A tyrosine sits among small residues on a helix of the target, a bacterial PIN domain-containing protein, offering a broad ring and a hydroxyl group to any partner. The binder is a helical minibinder of 89 residues.

Target sequence: MGIPFLLDTNFFIEAYRVSYPFDVVPSFWIKVKELAEQGKIISIDKVKKELLQNKDELSDWIIDNLPEVFFKDTSSVVPNYAKLTGWVYSKSGQYSQPAISEFLDADEADAWLIAYGMTYGNQIVTHETSNPNSRKRVMLPDAANPFDVTCIKTIDLFRALAVKI

Starting binder: SFYEKVIEYLIELIERAEKADKKELYNILFRALSLIYLLKKYLTEEEYNKIRYLLEKYAEGASFDYEEVIELINYIKKLAERVREKIKQ

The two are predicted to dock like this:
């Protein structure tokens, strides 16, 4: 029994809008539902909030198809979230104040995803790419790395789970 | 239950401050500001603006001397105690 993979918001958004639209690749969504029911993938309450705000076909699919336990409560990760805030403030020589403020916005899921991975050991599935010299934006992989939280892409997730769609 | 967990951890963090050395106190202040900010719906507009201002100053690289850190931690302690009582209502 392995530790489930932790999905970020853009896993769903990019799939829905670009790579796996419902009308063209329904098998992707059947597989996502199966993996969620098997407990192999999860996400968090902050990601659910971001997805449901769009009030679109994807938000309807999320409500209708993913088990309630898929979106985990983040109250238990608050101690690690606090550690992450200390880290990002230590980077004020690199990151602009708007970048730090955006990363620490309580409605932004990235910091909460990293804190969850710090707490429970999950690898994060994200399309974000490392940019360690960035000033304008704190990239999820760059913030995860100091805490040994691994980030992978959707294709790596499918290979790790031997998924064919 | 989220806000209850946040306030519980914040109070534990502030209690650690009573035994903390100077370096640890600076770390505690950063964490406490971030946590009390999550509780902003329980703060007055004046309190919220002060917390936001302090977070912005940290993001700009400001430092606070030791006496200021102690004063700010005590300020946050007062806010946390009031917020905890308000959450219980």
């Amino acid at each position: 029994m392995g530790i489930p993979f932790l999905l970020d918001t853009n896993f769903f958004i990019e799939a829905y809008r670009v790579s796996y639209p419902f009308d063209v690749v329904p098998s992707f969504w059947i597989k996502v539902k199966e993996l969620a029911e098997q407990g192999k993938i999860i996400s968090i309450d902050k990601v659910k909030k971001e997805l449901l705000q769009n009030k679109d076909e994807l938000s309807d699919w999320i409500i209708d198809n993913l088990p309630e336990v898929f979106f985990k409560d983040t109250s238990s990760v608050v101690p690690n979230y606090a550690k992450l805030t200390g880290w990002v403030y230590s980077k004020s020589g690199q990151y602009s104040q708007p970048a730090i403020s955006e990363f620490l916005d309580a409605d932004e899921a990235d910091a909460w995803l990293i804190a969850y991975g710090m707490t429970y050991g999950n690898q994060i599935v994200t399309h974000e790419t490392s940019n360690p010299n960035s000033r304008k934006r704190v990239m999820l992989p760059d913030a995860a790395n100091p805490f040994d939280v691994t980030c992978i892409k959707t294709i790596d997730l499918f290979r790790a789970l031997a998924v064919k769609i | 239950s989220f806000y209850e967990k946040v306030i519980e951890y914040l109070i534990e963090l502030i209690e650690r401050a009573e035994k903390a050395d100077k370096k640890e106190l600076y770390n505690i202040l950063f964490r406490a500001l971030s946590l009390i900010y999550l509780l902003k719906k329980y703060l007055t507009e004046e309190e919220y603006n002060k917390i936001r201002y302090l977070l912005e100053k940290y993001a700009e690289g400001a430092s606070f001397d030791y006496e200021e850190v102690i004063e700010l931690i005590n300020y946050i302690k007062k806010l946390a105690e009031r917020v905890r009582e308000k959450i219980k209502q």

That tyrosine is the target's Y89. All structures and outcomes here are computed predictions, with nothing measured in a laboratory. Each mutant changes the binder and is compared with the baseline, the best design so far. The first baseline is the starting binder, which has no reliable placement on the target.

## Mutant 1: F30R

F30 lies on the binder's second helix, with no contacts that can yet be assigned. The change is computed to be highly favorable and becomes the baseline. The binder now docks, with R30 against the target's G86, Y89 and S90. Arginine's flexible stem and polar tip may suit this partly polar patch better than a rigid ring does.

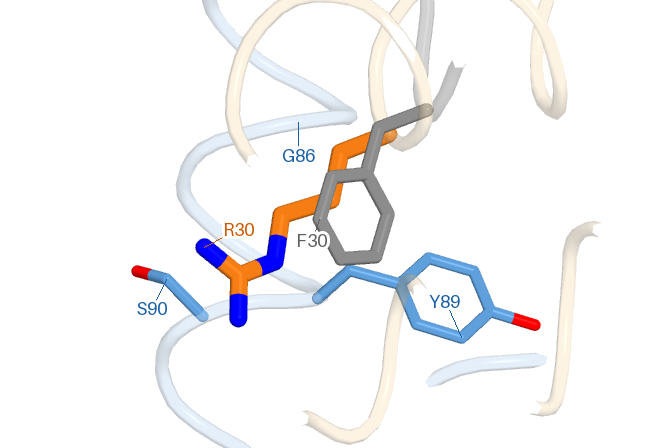
F30R beside the target's G86, Y89 and S90, with the old side chain gray, the new one orange and target residues blue. Throughout, dashed lines are the polar contacts of just the one model drawn; some don't hold up in repeat predictions, and the text doesn't count them.

## Mutant 2: R31Y + L33F + S34N

On the second helix, R31 rests on the target's A82 and K83, L33 touches its Y89, and S34 hydrogen-bonds to its T85. The mutant ranks far lower and has no dependable docking. Added bulk may crowd the facing helix, though no single change can be blamed.

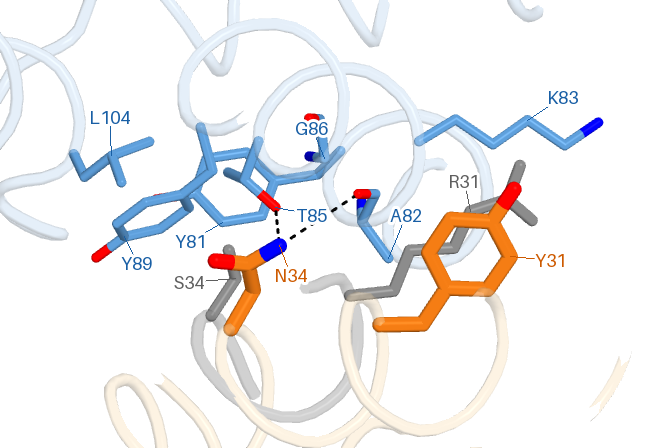
S34N and R31Y near the target's A82, K83, T85 and Y89.

## Mutant 3: K5L

K5, on the first helix, leans on the target's S75. Leucine is predicted to be very harmful, leaving the binder's position uncertain. This spot beside a serine probably prefers a long, polar-tipped side chain.

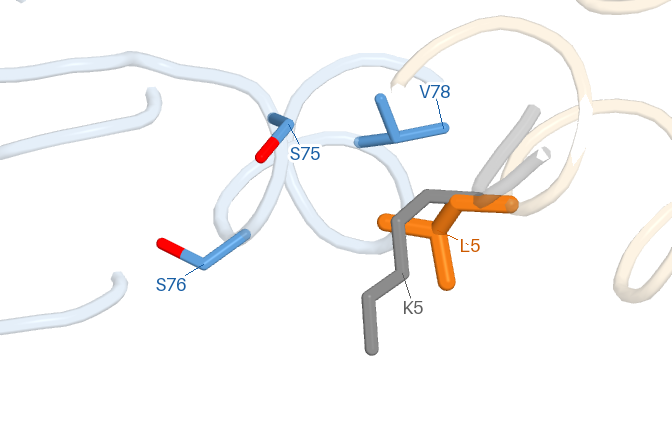
K5L near the target's S75, S76 and V78.

## Mutant 4: R30D

R30 spans the target's G86, Y89 and S90. With aspartate, the modelled interaction gets much weaker and no clear arrangement survives. A short side chain may hold its negative charge too close to the target to stay solvated.

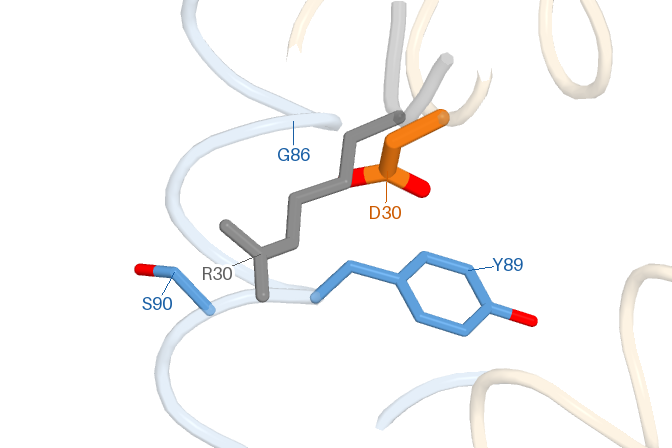
R30D, laid onto the earlier pose, with the target's G86, Y89 and S90.

## Mutant 5: E56I + A59E + E60S

On the third helix, E56 has no lasting partner, A59 touches the target's Y89, and E60 grazes its S92 and Q97. The set is computed to be strongly unfavorable, and docking becomes unreliable. Putting a charge against the tyrosine is one possible cause.

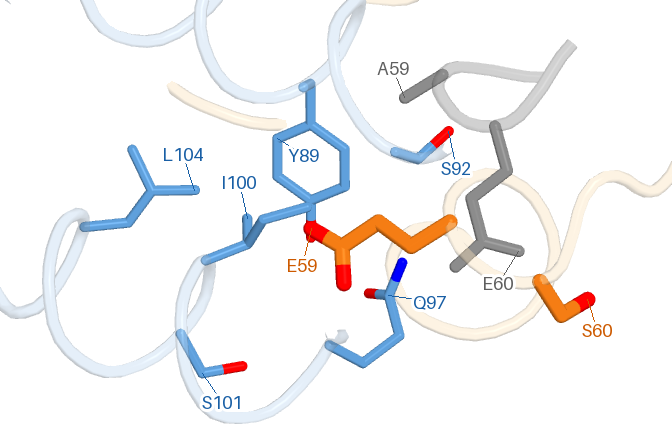
A59E and E60S, laid onto the earlier pose, near the target's Y89, S92 and Q97.

## Mutant 6: L35F

L35, on the second helix, only brushes the target's V78 and A82. Phenylalanine ranks much lower, with no trustworthy placement. Light contact evidently need not mean room for a ring.

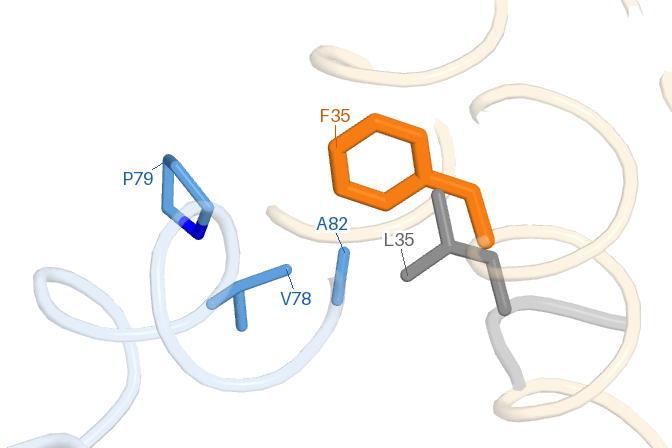
L35F near the target's V78, P79 and A82.

## Mutant 7: R30A + S34A + E60N

R30 covers the target's G86, Y89 and S90, S34 bonds to its T85, and E60 skims its S92 and Q97. Together the changes are predicted to be harmless but no help, so the baseline stays.

Both alanines touch the target's T85, while A30 and N60 meet its Y89, and N60 hydrogen-bonds to its Q97. The binder's Y37 trades a hydrogen bond with Y89 for contact with the target's A106. Gains may be offsetting losses.

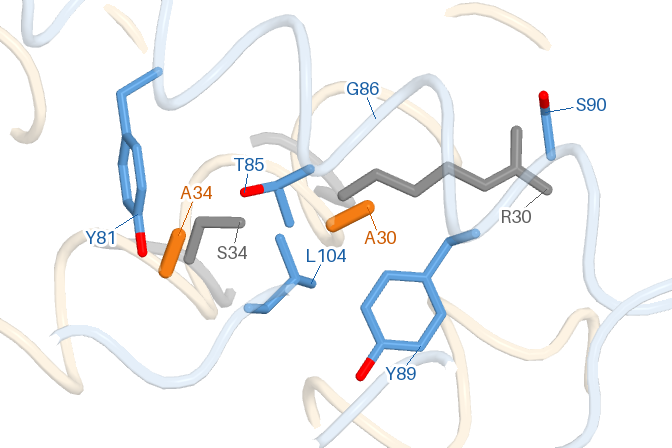
R30A and S34A near the target's T85, G86, Y89 and S90.

## Mutant 8: A59W

The small A59 sits against the target's Y89. Tryptophan makes the modelled interaction far weaker, and the binder finds no definite position. The large ring system probably does not fit.

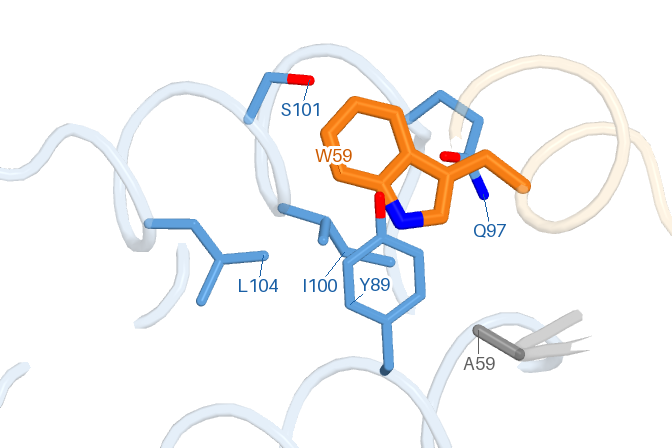
A59W, laid onto the earlier pose, near the target's Y89, Q97 and I100.

## Mutant 9: E56L

E56 makes no consistent contact with the target. Leucine is predicted to be very helpful and is carried forward.

L56 and the binder's A59 now meet the target's Q97, and the binder's L55 and Y58 reach Y89, although contacts with the target's V78, A82 and S90 are lost. Removing a charge may let the third helix settle closer. Isoleucine here in mutant 5 came with other changes, so it is not a fair comparison.

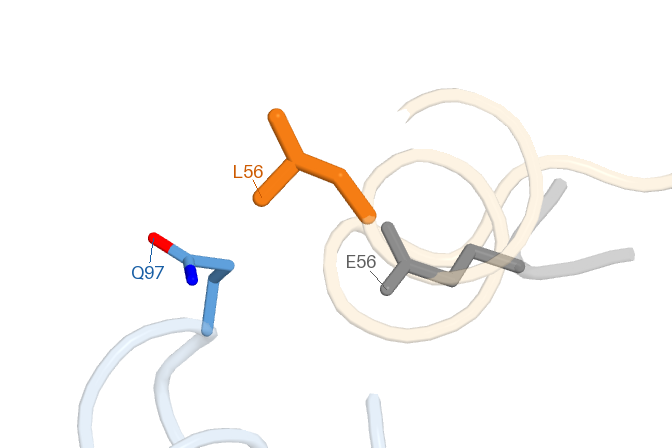
E56L, with the old binder laid onto the new pose, beside the target's Q97.

## Mutant 10: R31E + L55N + E60D

R31 lies on the target's A82 and K83, L55 on its Y89, and E60 on its Q97. This mutant ranks far lower.

N55 hydrogen-bonds to Y89, but E31 keeps only faint contact and D60 has no regular partner. The binder's Y58 leaves Y89, and its A59 leaves the target's Q97 and I100. The new bond seems a poor trade for a loosened third helix.

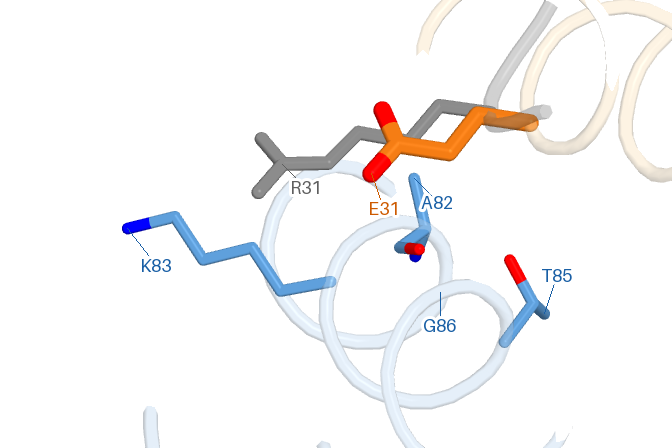
R31E near the target's A82, K83, T85 and G86.

## Mutant 11: S34A

S34 nestles against the target's T85 and hydrogen-bonds to it. Alanine alone is computed to be highly unfavorable, with docking no longer dependable. The lost hydroxyl is the likely cause. Mutant 7 tolerated this change on an earlier baseline, perhaps because its other changes compensated.

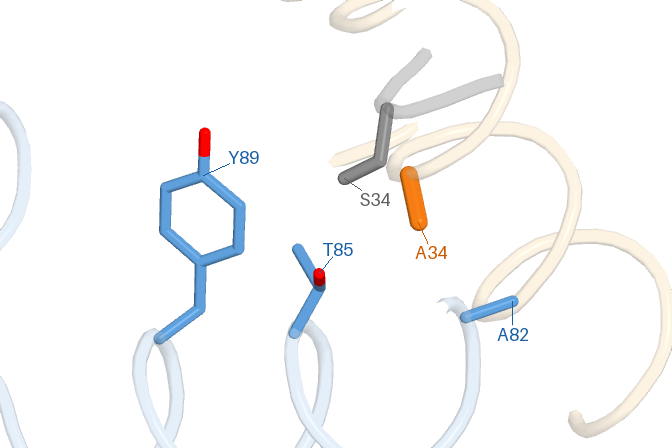
S34A near the target's A82, T85 and Y89.

## Mutant 12: R31F

R31 runs alongside the target's A82 and K83. Phenylalanine is predicted to be very harmful and leaves the binder without a clear placement. As with the tyrosine in mutant 2, a stiff ring may fit poorly where a flexible polar chain lay.

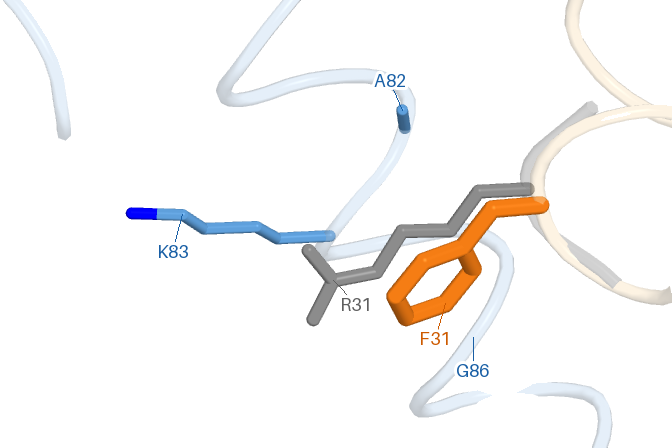
R31F near the target's A82, K83 and G86.

## Mutant 13: V6N + S34Q + L38A

V6 touches the target's V78, S34 bonds to its T85, and L38 rests on its Y81 and W112. The modelled interaction gets weaker, and the baseline stands.

The binder docks differently: N6 and A38 meet the target's D23, while Q34 lies against its P26, W29 and I30 and hydrogen-bonds to its W61. Altering these anchors together probably removes the preference for the original site.

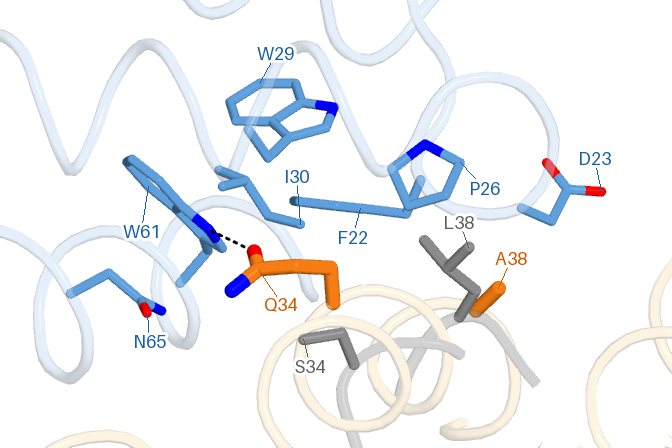
S34Q and L38A, with the old binder laid onto the new pose, near the target's D23, P26, W29, I30 and W61.

## Mutant 14: Y9H + K22E + R31E

Y9, on the first helix, touches the target's V78 and P79. K22 has no persistent contact, and R31 meets the target's A82 and K83. The mutant ranks higher, and all its changes join the baseline.

H9 keeps P79, E31 keeps A82 and K83, and E22 stays unengaged. The binder's F2, R30 and L33 gain the target's V78, S90 and Y89 respectively, while its L55 and Y58 lose Y89 and L56 loses Q97. Glutamate may complement the positive K83, but R31E also appears in the lower-ranking mutant 10, so credit stays with the set.

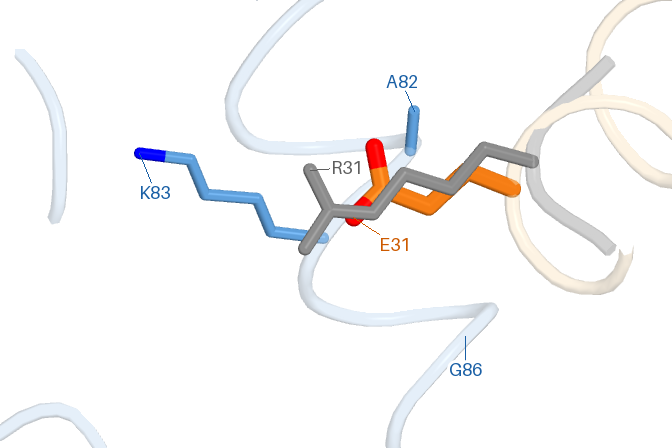
R31E beside the target's A82, K83 and G86.

## Mutant 15: F2L + K5R + Y37R

F2 touches the target's S75, V78 and W112, K5 touches its S75, and Y37 now lacks a stable partner. The combination is computed to be favorable and is kept.

L2 retains S75 and W112, while R5 reaches both S75 and V78. R37 lightly contacts the target's Y89, S101, L104 and D105. The binder's L56 gains Y89, and S34 keeps its hydrogen bond while fitting less closely against T85. Arginine's reach may help, but no change is isolated.

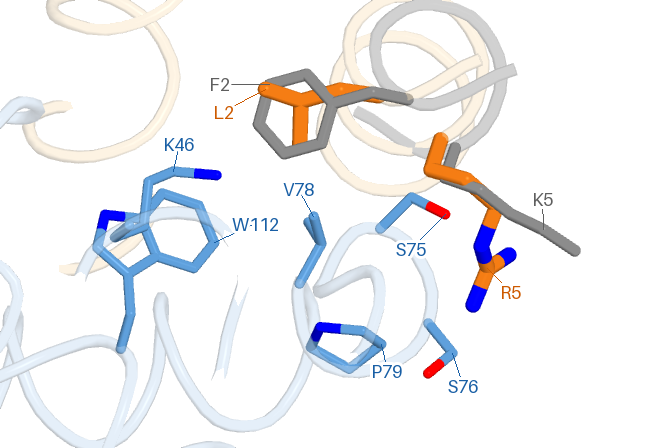
F2L and K5R near the target's S75, V78 and W112.

## The final design

Mutant 15 is the best overall, ranking far above the start with a confidently predicted interface. It carries F2L + K5R + Y9H + K22E + F30R + R31E + Y37R + E56L.

Final binder: SLYERVIEHLIELIERAEKADEKELYNILREALSLIRLLKKYLTEEEYNKIRYLLLKYAEGASFDYEEVIELINYIKKLAERVREKIKQ

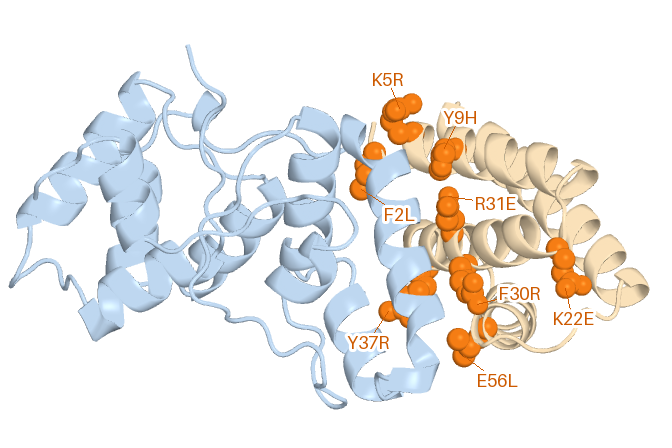
The final complex, with the target pale blue, the binder pale orange and side chains that differ from the start as orange spheres.

## What this target wants

The predictions favor a binder whose second helix carries the interface, with R30 over the target's G86, Y89 and S90, a small hydroxyl at 34 for its T85, and a flexible polar chain at 31 beside its K83. Leucines at 33, 35 and 38 cover the target's Y89, A82 and Y81/W112 respectively.

On the first helix, they favor nonpolar residues at 2 and 6 and a long basic one at 5, facing the target's S75, V78 and W112. On the third, they favor leucine at 56, a small residue at 59, and a polar group at 60 that can bond to the target's Q97.

They disfavor aromatic rings at binder positions 30, 31, 35 and 59, aspartate at 30, leucine at 5, and removing the hydroxyl at 34 on its own.